Researcher: This site on YhgF, a protein from Bacillota, mixes exposed aromatic and aliphatic side chains with charges of both signs. How does a nanobody cover the greasy parts without burying a charge unpaired?

The target is: MRPERDPRDELPAPLLKKDVLQLEDLKSGMELQGTVRNVVDFGAFVDIGVKQDGLVHISKLTKRFVKHPLDIVSVGDIVTVWVDSVDKQKGRVSLTMLPPGE

The starting nanobody is: EVQLVESGGGLVQPGGSLRLSCAASGVTGIIDDMGWFRQAPGKGREFVATHANIGGGGRTNYADSVKGRFTISRDNAGNSVYLQMNSLRAEDTAVYYCLFVLRDPSRGDVFGAYWGQGTQVTVSS

A model of the two together, with the target as the first chain:
Amino acid sequence: MRPERDPRDELPAPLLKKDVLQLEDLKSGMELQGTVRNVVDFGAFVDIGVKQDGLVHISKLTKRFVKHPLDIVSVGDIVTVWVDSVDKQKGRVSLTMLPPGE
Amino acid sequence: EVQLVESGGGLVQPGGSLRLSCAASGVTGIIDDMGWFRQAPGKGREFVATHANIGGGGRTNYADSVKGRFTISRDNAGNSVYLQMNSLRAEDTAVYYCLFVLRDPSRGDVFGAYWGQGTQVTVSS
């Protein structure tokens, strides 16, 4: 199926204002940029442009041992994440900062 | 299906106390971490208290704004989480959301955050 991202003519901006990422667009393995909104003992919550922030669990920040997620990320950081899973009915997004295998 | 039921919110005067409860049902994975977040009108959701079970040790942490006034706890079975809120202030007014983080080992240790629907806490004279 053809992706929706086609180059566009110079359309009026109001016709494009709702082209934000939706939950139904997400697939496992998808690479995204996101903003860290909260950092807690067990992980970071990252805003990827959907209604609810996704969780990057502490085990998904890096492959090495991490004492606290603040050692790796801080609130306001722009981070690269990949979608681990999506529960579209509950609006839950699980994220990883571990790149997919080679 | 995982369902979270929050209770215990309400209207209280400054200096008062409330106890929030959240129970999980329909759990098909392992409950690892729990917490409470809150969201005041027009603001982002902010962390309040967490009970992390990383490495099996269990640790509690609190936002600086609530430290010493709020206490997170869980029952022995681990399917319920509580927030005792003392010395409440007007700035504690928010919708409070419980959080459960489930680990699904059948899918390579995917961690999912499950949120309750929220319970309103209003601190007003």

Modeller: Numbering runs sequentially along each chain, without an antibody scheme. All structures and changes in binding here are computed, and none is confirmed by measurement.

Initially, the binder surrounds target F42 with D33, T50, A52, I54, L99 and V101. Its framework meets target N38, V40 and F45, while CDR3 reaches L55, H57, K60, R92 and S94.

Researcher: What do R59N in CDR2 and A113P in CDR3 do?

Modeller: They are predicted to be tolerated, with little net change. Binder position 59 grazes target D41 either way, and proline adds target F45 to alanine's L55 contact. Binder F111 hands its H57 packing to V110 and its S94 backbone hydrogen bond to G112. The start remains the baseline.

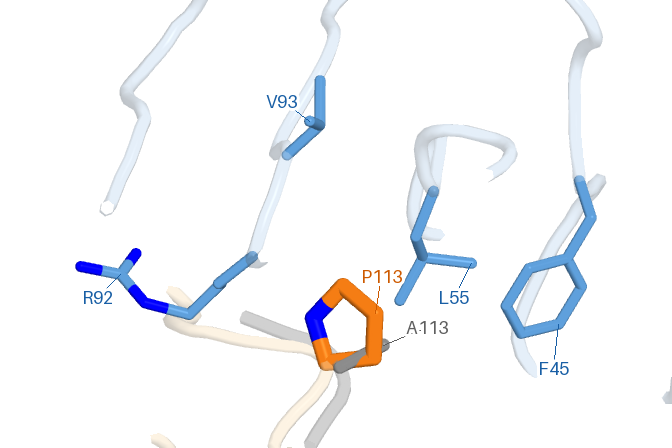
A113P beside target F45, L55, R92 and V93, with the old side chain gray, the new orange and the target blue. Each close-up shows one of several predicted models, with close polar atoms joined by dashes; a bond that most other predictions lack is treated as absent in the text.

Researcher: And T50F in CDR2, with V101K and G112E in CDR3?

Modeller: That variant is expected to be a far weaker binder, with no reliable placement. In the baseline, binder T50 lies against target V40 and F42, and V101 against F42 and L55. Phenylalanine may crowd the first spot, while lysine would bring charge into the greasy second.

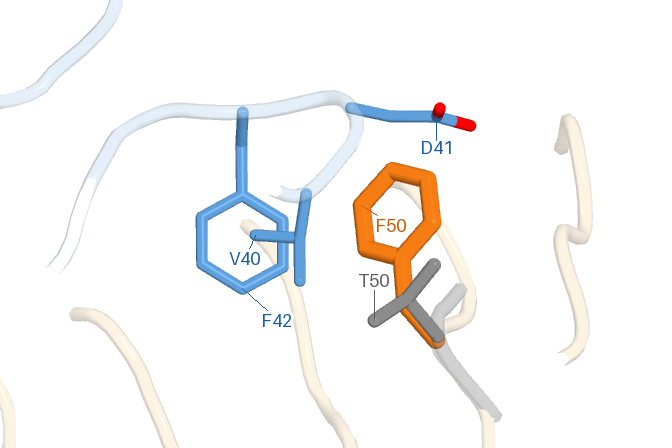
T50F overlaid on the baseline pose, near target V40, D41 and F42.

Researcher: What about D33W in CDR1 with R59E?

Modeller: The pair is predicted to be severely damaging, and the docking becomes uncertain. Tryptophan may not fit where binder D33 meets target F42, and glutamate at 59 could repel target D41.

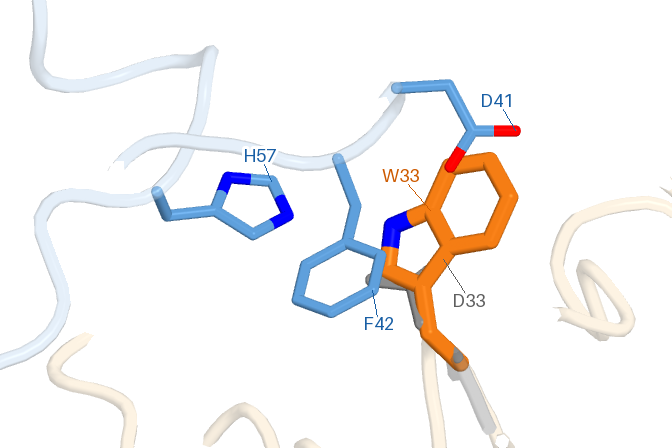
D33W with target D41, F42 and H57.

Researcher: Suppose D33I accompanies F111W in CDR3?

Modeller: Affinity is expected to fall sharply, with no dependable pose. Binder F111 normally rests on target H57 and K60, its backbone bonded to S94. A larger ring could disturb that, or branched isoleucine could sit badly against target F42.

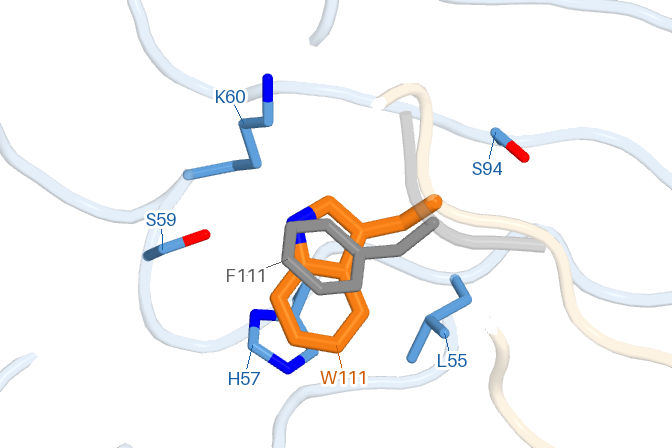
F111W on the baseline pose, among target L55, H57, S59, K60 and S94.

Researcher: How do D33M, F111N and G112A fare?

Modeller: They are predicted to be highly damaging, leaving the complex ill-defined. Asparagine removes the binder's ring from target H57, alanine restricts a flexible backbone near R92 and S94, and methionine lengthens the side chain facing F42. Any could be responsible.

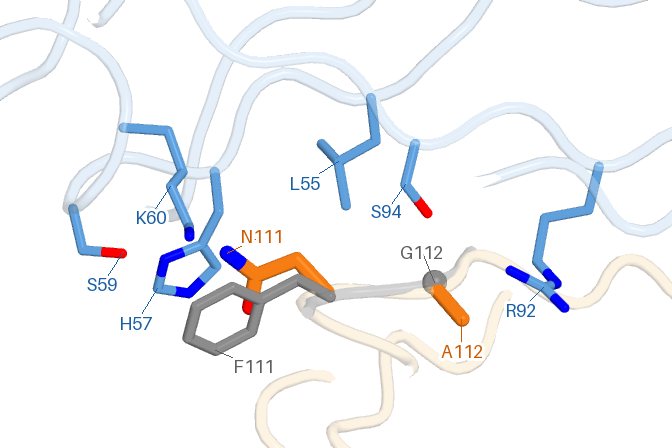
F111N and G112A on the baseline pose, with target L55, H57, K60, R92 and S94.

Researcher: And G29D in CDR1, with G112S and Y114K in CDR3?

Modeller: These are expected to enhance affinity, and become the baseline. Binder G29 had no lasting contact, but aspartate forms a salt bridge with target R92, as does the binder's E1. Serine at 112 packs against that arginine, which glycine only brushed. Lysine at 114 trades tyrosine's R92 contacts for a hydrogen bond to the target's K90 backbone. Pairing R92 with acids plausibly helps, though no mutation is isolated.

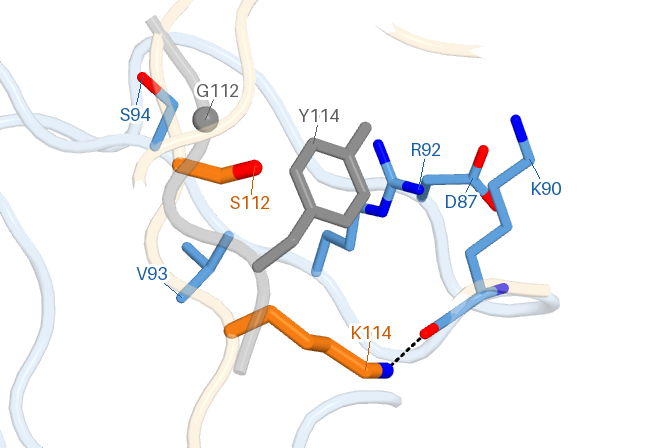
Y114K and G112S near target D87, K90, R92, V93 and S94.

Researcher: From there, what about D29N, R59F and, in CDR3, L102S?

Modeller: A much weaker binder is expected, without a trustworthy pose. Neutral asparagine cannot keep the salt bridge to target R92. Binder R59 and L102 only skimmed target D41 and R92, but their replacements may matter too.

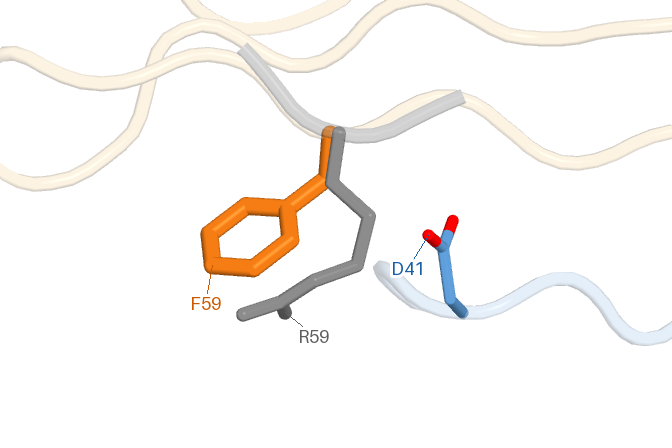
R59F on the baseline pose, beside target D41.

Researcher: What happens with D109E, F111L and S112L, all in CDR3?

Modeller: They are expected to reduce affinity greatly, and no clear placement emerges. Leucine at 111 lacks the flat ring that lay on target H57, and at 112 it may be too bulky beside R92.

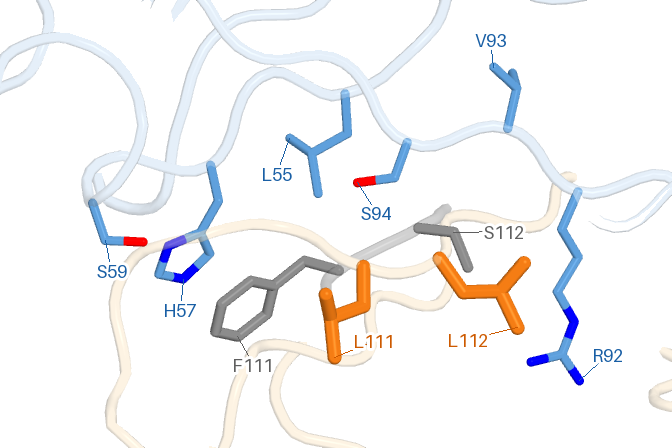
F111L and S112L on the baseline pose, with target L55, H57, R92 and S94.

Researcher: And D109E with F111Y?

Modeller: This too is predicted to be very damaging, with the pose unresolved. Binder D109 only grazed target K60, and tyrosine keeps a ring for H57, so the contacts offer little explanation.

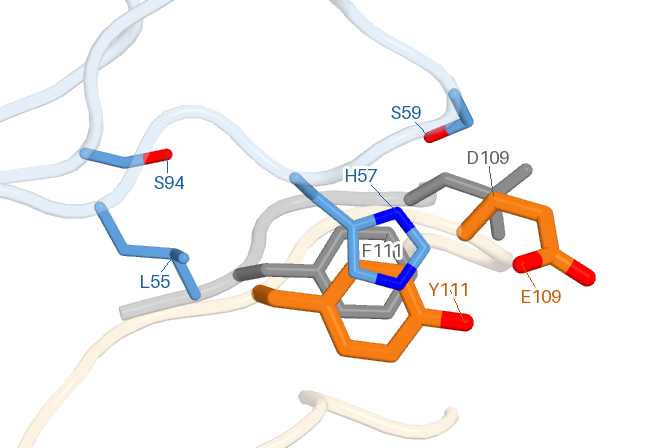
F111Y and D109E on the baseline pose, near target L55, H57, S59 and S94.

Researcher: How about P105V, V110I and A113P in CDR3?

Modeller: The combination is predicted to be advantageous, and is carried forward. Binder V110 was marginal near target S85 and S94, whereas the larger isoleucine packs on D84 and S85. Proline at 113 rests on target L55, where alanine met F45, and may stiffen the loop. Position 105 has no steady contact either way. A113P earlier appeared in a neutral variant, so proline cannot simply take the credit.

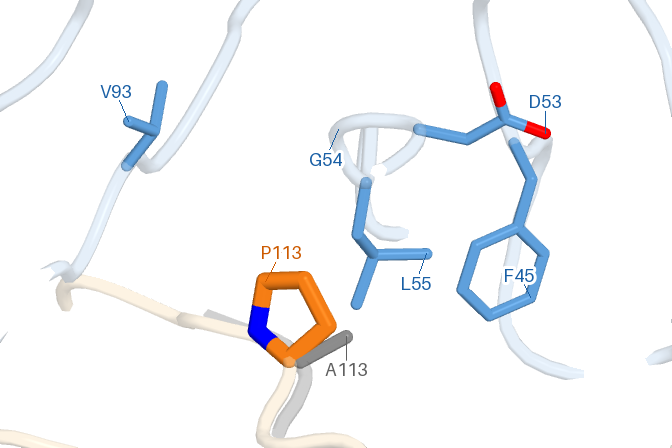
A113P among target F45, D53, G54, L55 and V93.

Researcher: What of M34A in CDR1, R59N, and G108S in CDR3?

Modeller: Predicted affinity is essentially unchanged, so the baseline stays. Binder position 34 still skims target F42, while 59 and 108 lose faint contacts with D41 and K60. Binder D109 gains a salt bridge to target K60 and L102 packs on R92, but K114 loses its hydrogen bond, perhaps offsetting them.

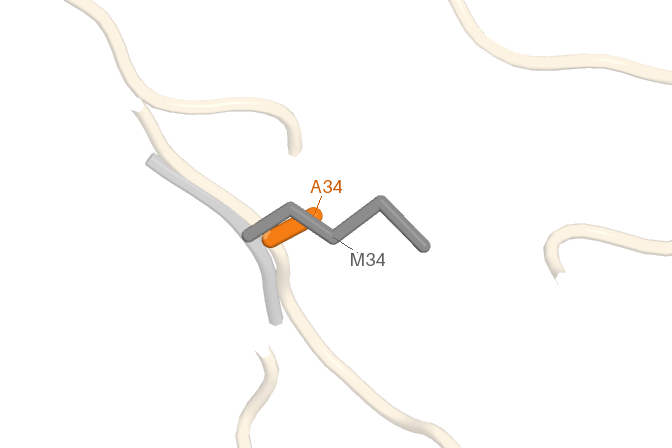
M34A, with no target residue close enough to draw.

Researcher: And D33E, I110P and, in CDR2, A52W?

Modeller: These are expected to reduce affinity steeply, with no credible docking. Binder D33 and A52 both touch target F42, where larger side chains, especially tryptophan, probably lack room. Proline could also undo isoleucine's packing on target D84 and S85.

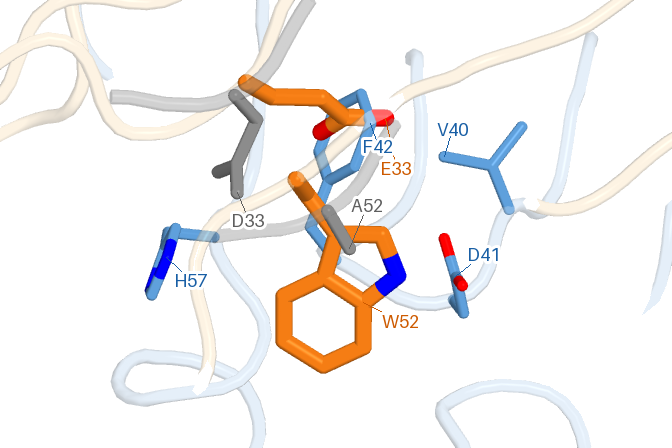
A52W and D33E on the baseline pose, with target V40, D41, F42 and H57.

Researcher: What do D33Y, V101R and the CDR3 mutation R107K give?

Modeller: A far weaker binder is expected, its position uncertain. Arginine at 101, like lysine earlier, would put charge against target F42 and L55. Tyrosine adds bulk beside F42, and lysine may not reproduce binder R107's hydrogen bond to target S85.

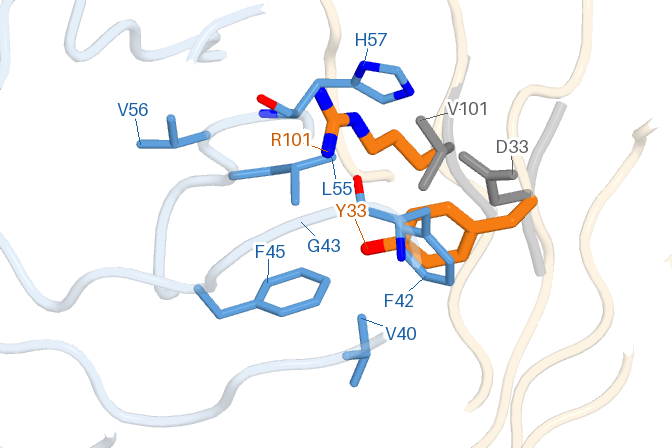
D33Y and V101R on the baseline pose, near target F42, F45, L55 and H57.

Researcher: What about D29S, F111Y and P113A?

Modeller: They are predicted to be strongly damaging, and the pose shifts. Serine at 29 merely brushes target R92, and binder E1 loses its salt bridge there too. Alanine at 113 only grazes L55, and hydrogen bonds to target D41 and K60 disappear. Tyrosine keeps phenylalanine's H57 and S94 contacts, so the lost charge pairs and loosened packing seem likelier causes.

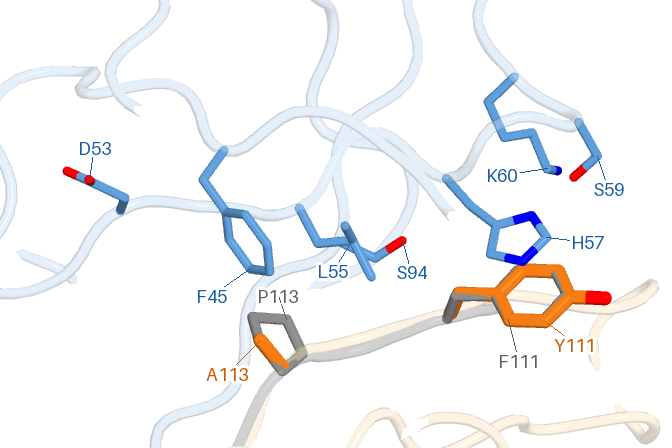
F111Y and P113A with target F45, L55, H57, K60 and S94.

Researcher: And D32N in CDR1 with G108S?

Modeller: This variant is expected to be a stronger binder, and becomes the baseline. The mutated residues' contacts hardly explain it: binder position 32 still grazes target H57, and 108 loses its faint touch on K60. Elsewhere, binder R107 gains a salt bridge to target D84, while F37 and I54 add packing on V40 and D41. Binder F47 loses its backbone hydrogen bond to N38, and W115 its Q52 contact. The effect may be indirect.

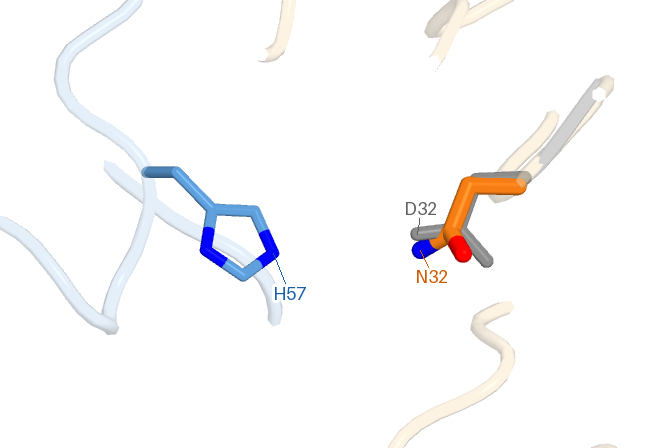
D32N beside target H57.

Researcher: How do D29Q, D33V and F111Q compare?

Modeller: They are expected to reduce affinity drastically, with no convincing pose, and are not kept. The glutamines remove the charge that paired with target R92 and the ring that lay on H57, while valine puts a branched side chain beside F42.

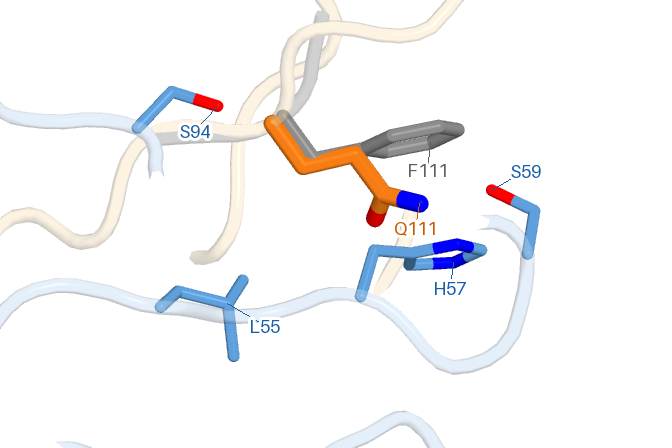
F111Q on the baseline pose, among target L55, H57, S59 and S94.

Researcher: Which design comes out best?

Modeller: The one carrying G29D, D32N, P105V, G108S, V110I, G112S, A113P and Y114K. It is expected to be a far stronger binder than the start, and its interface is confidently modelled.

Its sequence is: EVQLVESGGGLVQPGGSLRLSCAASGVTDIINDMGWFRQAPGKGREFVATHANIGGGGRTNYADSVKGRFTISRDNAGNSVYLQMNSLRAEDTAVYYCLFVLRDVSRSDIFSPKWGQGTQVTVSS

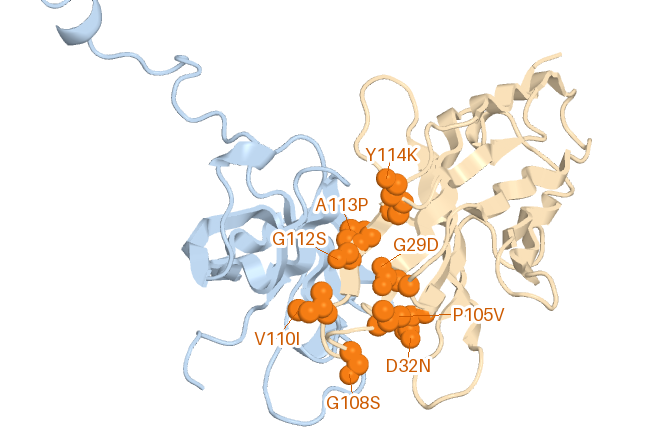
The final complex, target pale blue and binder pale orange, with side chains that differ from the start as orange spheres.

Researcher: So what does this target want?

Modeller: The predictions favor a snug, largely nonpolar cover over target V40, F42, F45 and L55. The binder supplies small T50 and A52, aliphatic I54, L99 and V101, P113, and framework aromatics F37, F47 and W115. At the edges, they favor complementary charges: binder D29 and E1 for target R92, R107 for D84, and D109 for K60. Isoleucine suits position 110, against target D84 and S85, and serine suits 112, against R92.

They also favor keeping binder D33 against target F42, and F111 on H57 with its backbone bonded to S94. Every variant replacing either fared much worse, though always with other mutations present. On similarly shared evidence, avoid bulk at binder 50 and 52, positive charge at 101, and losing the acid at 29.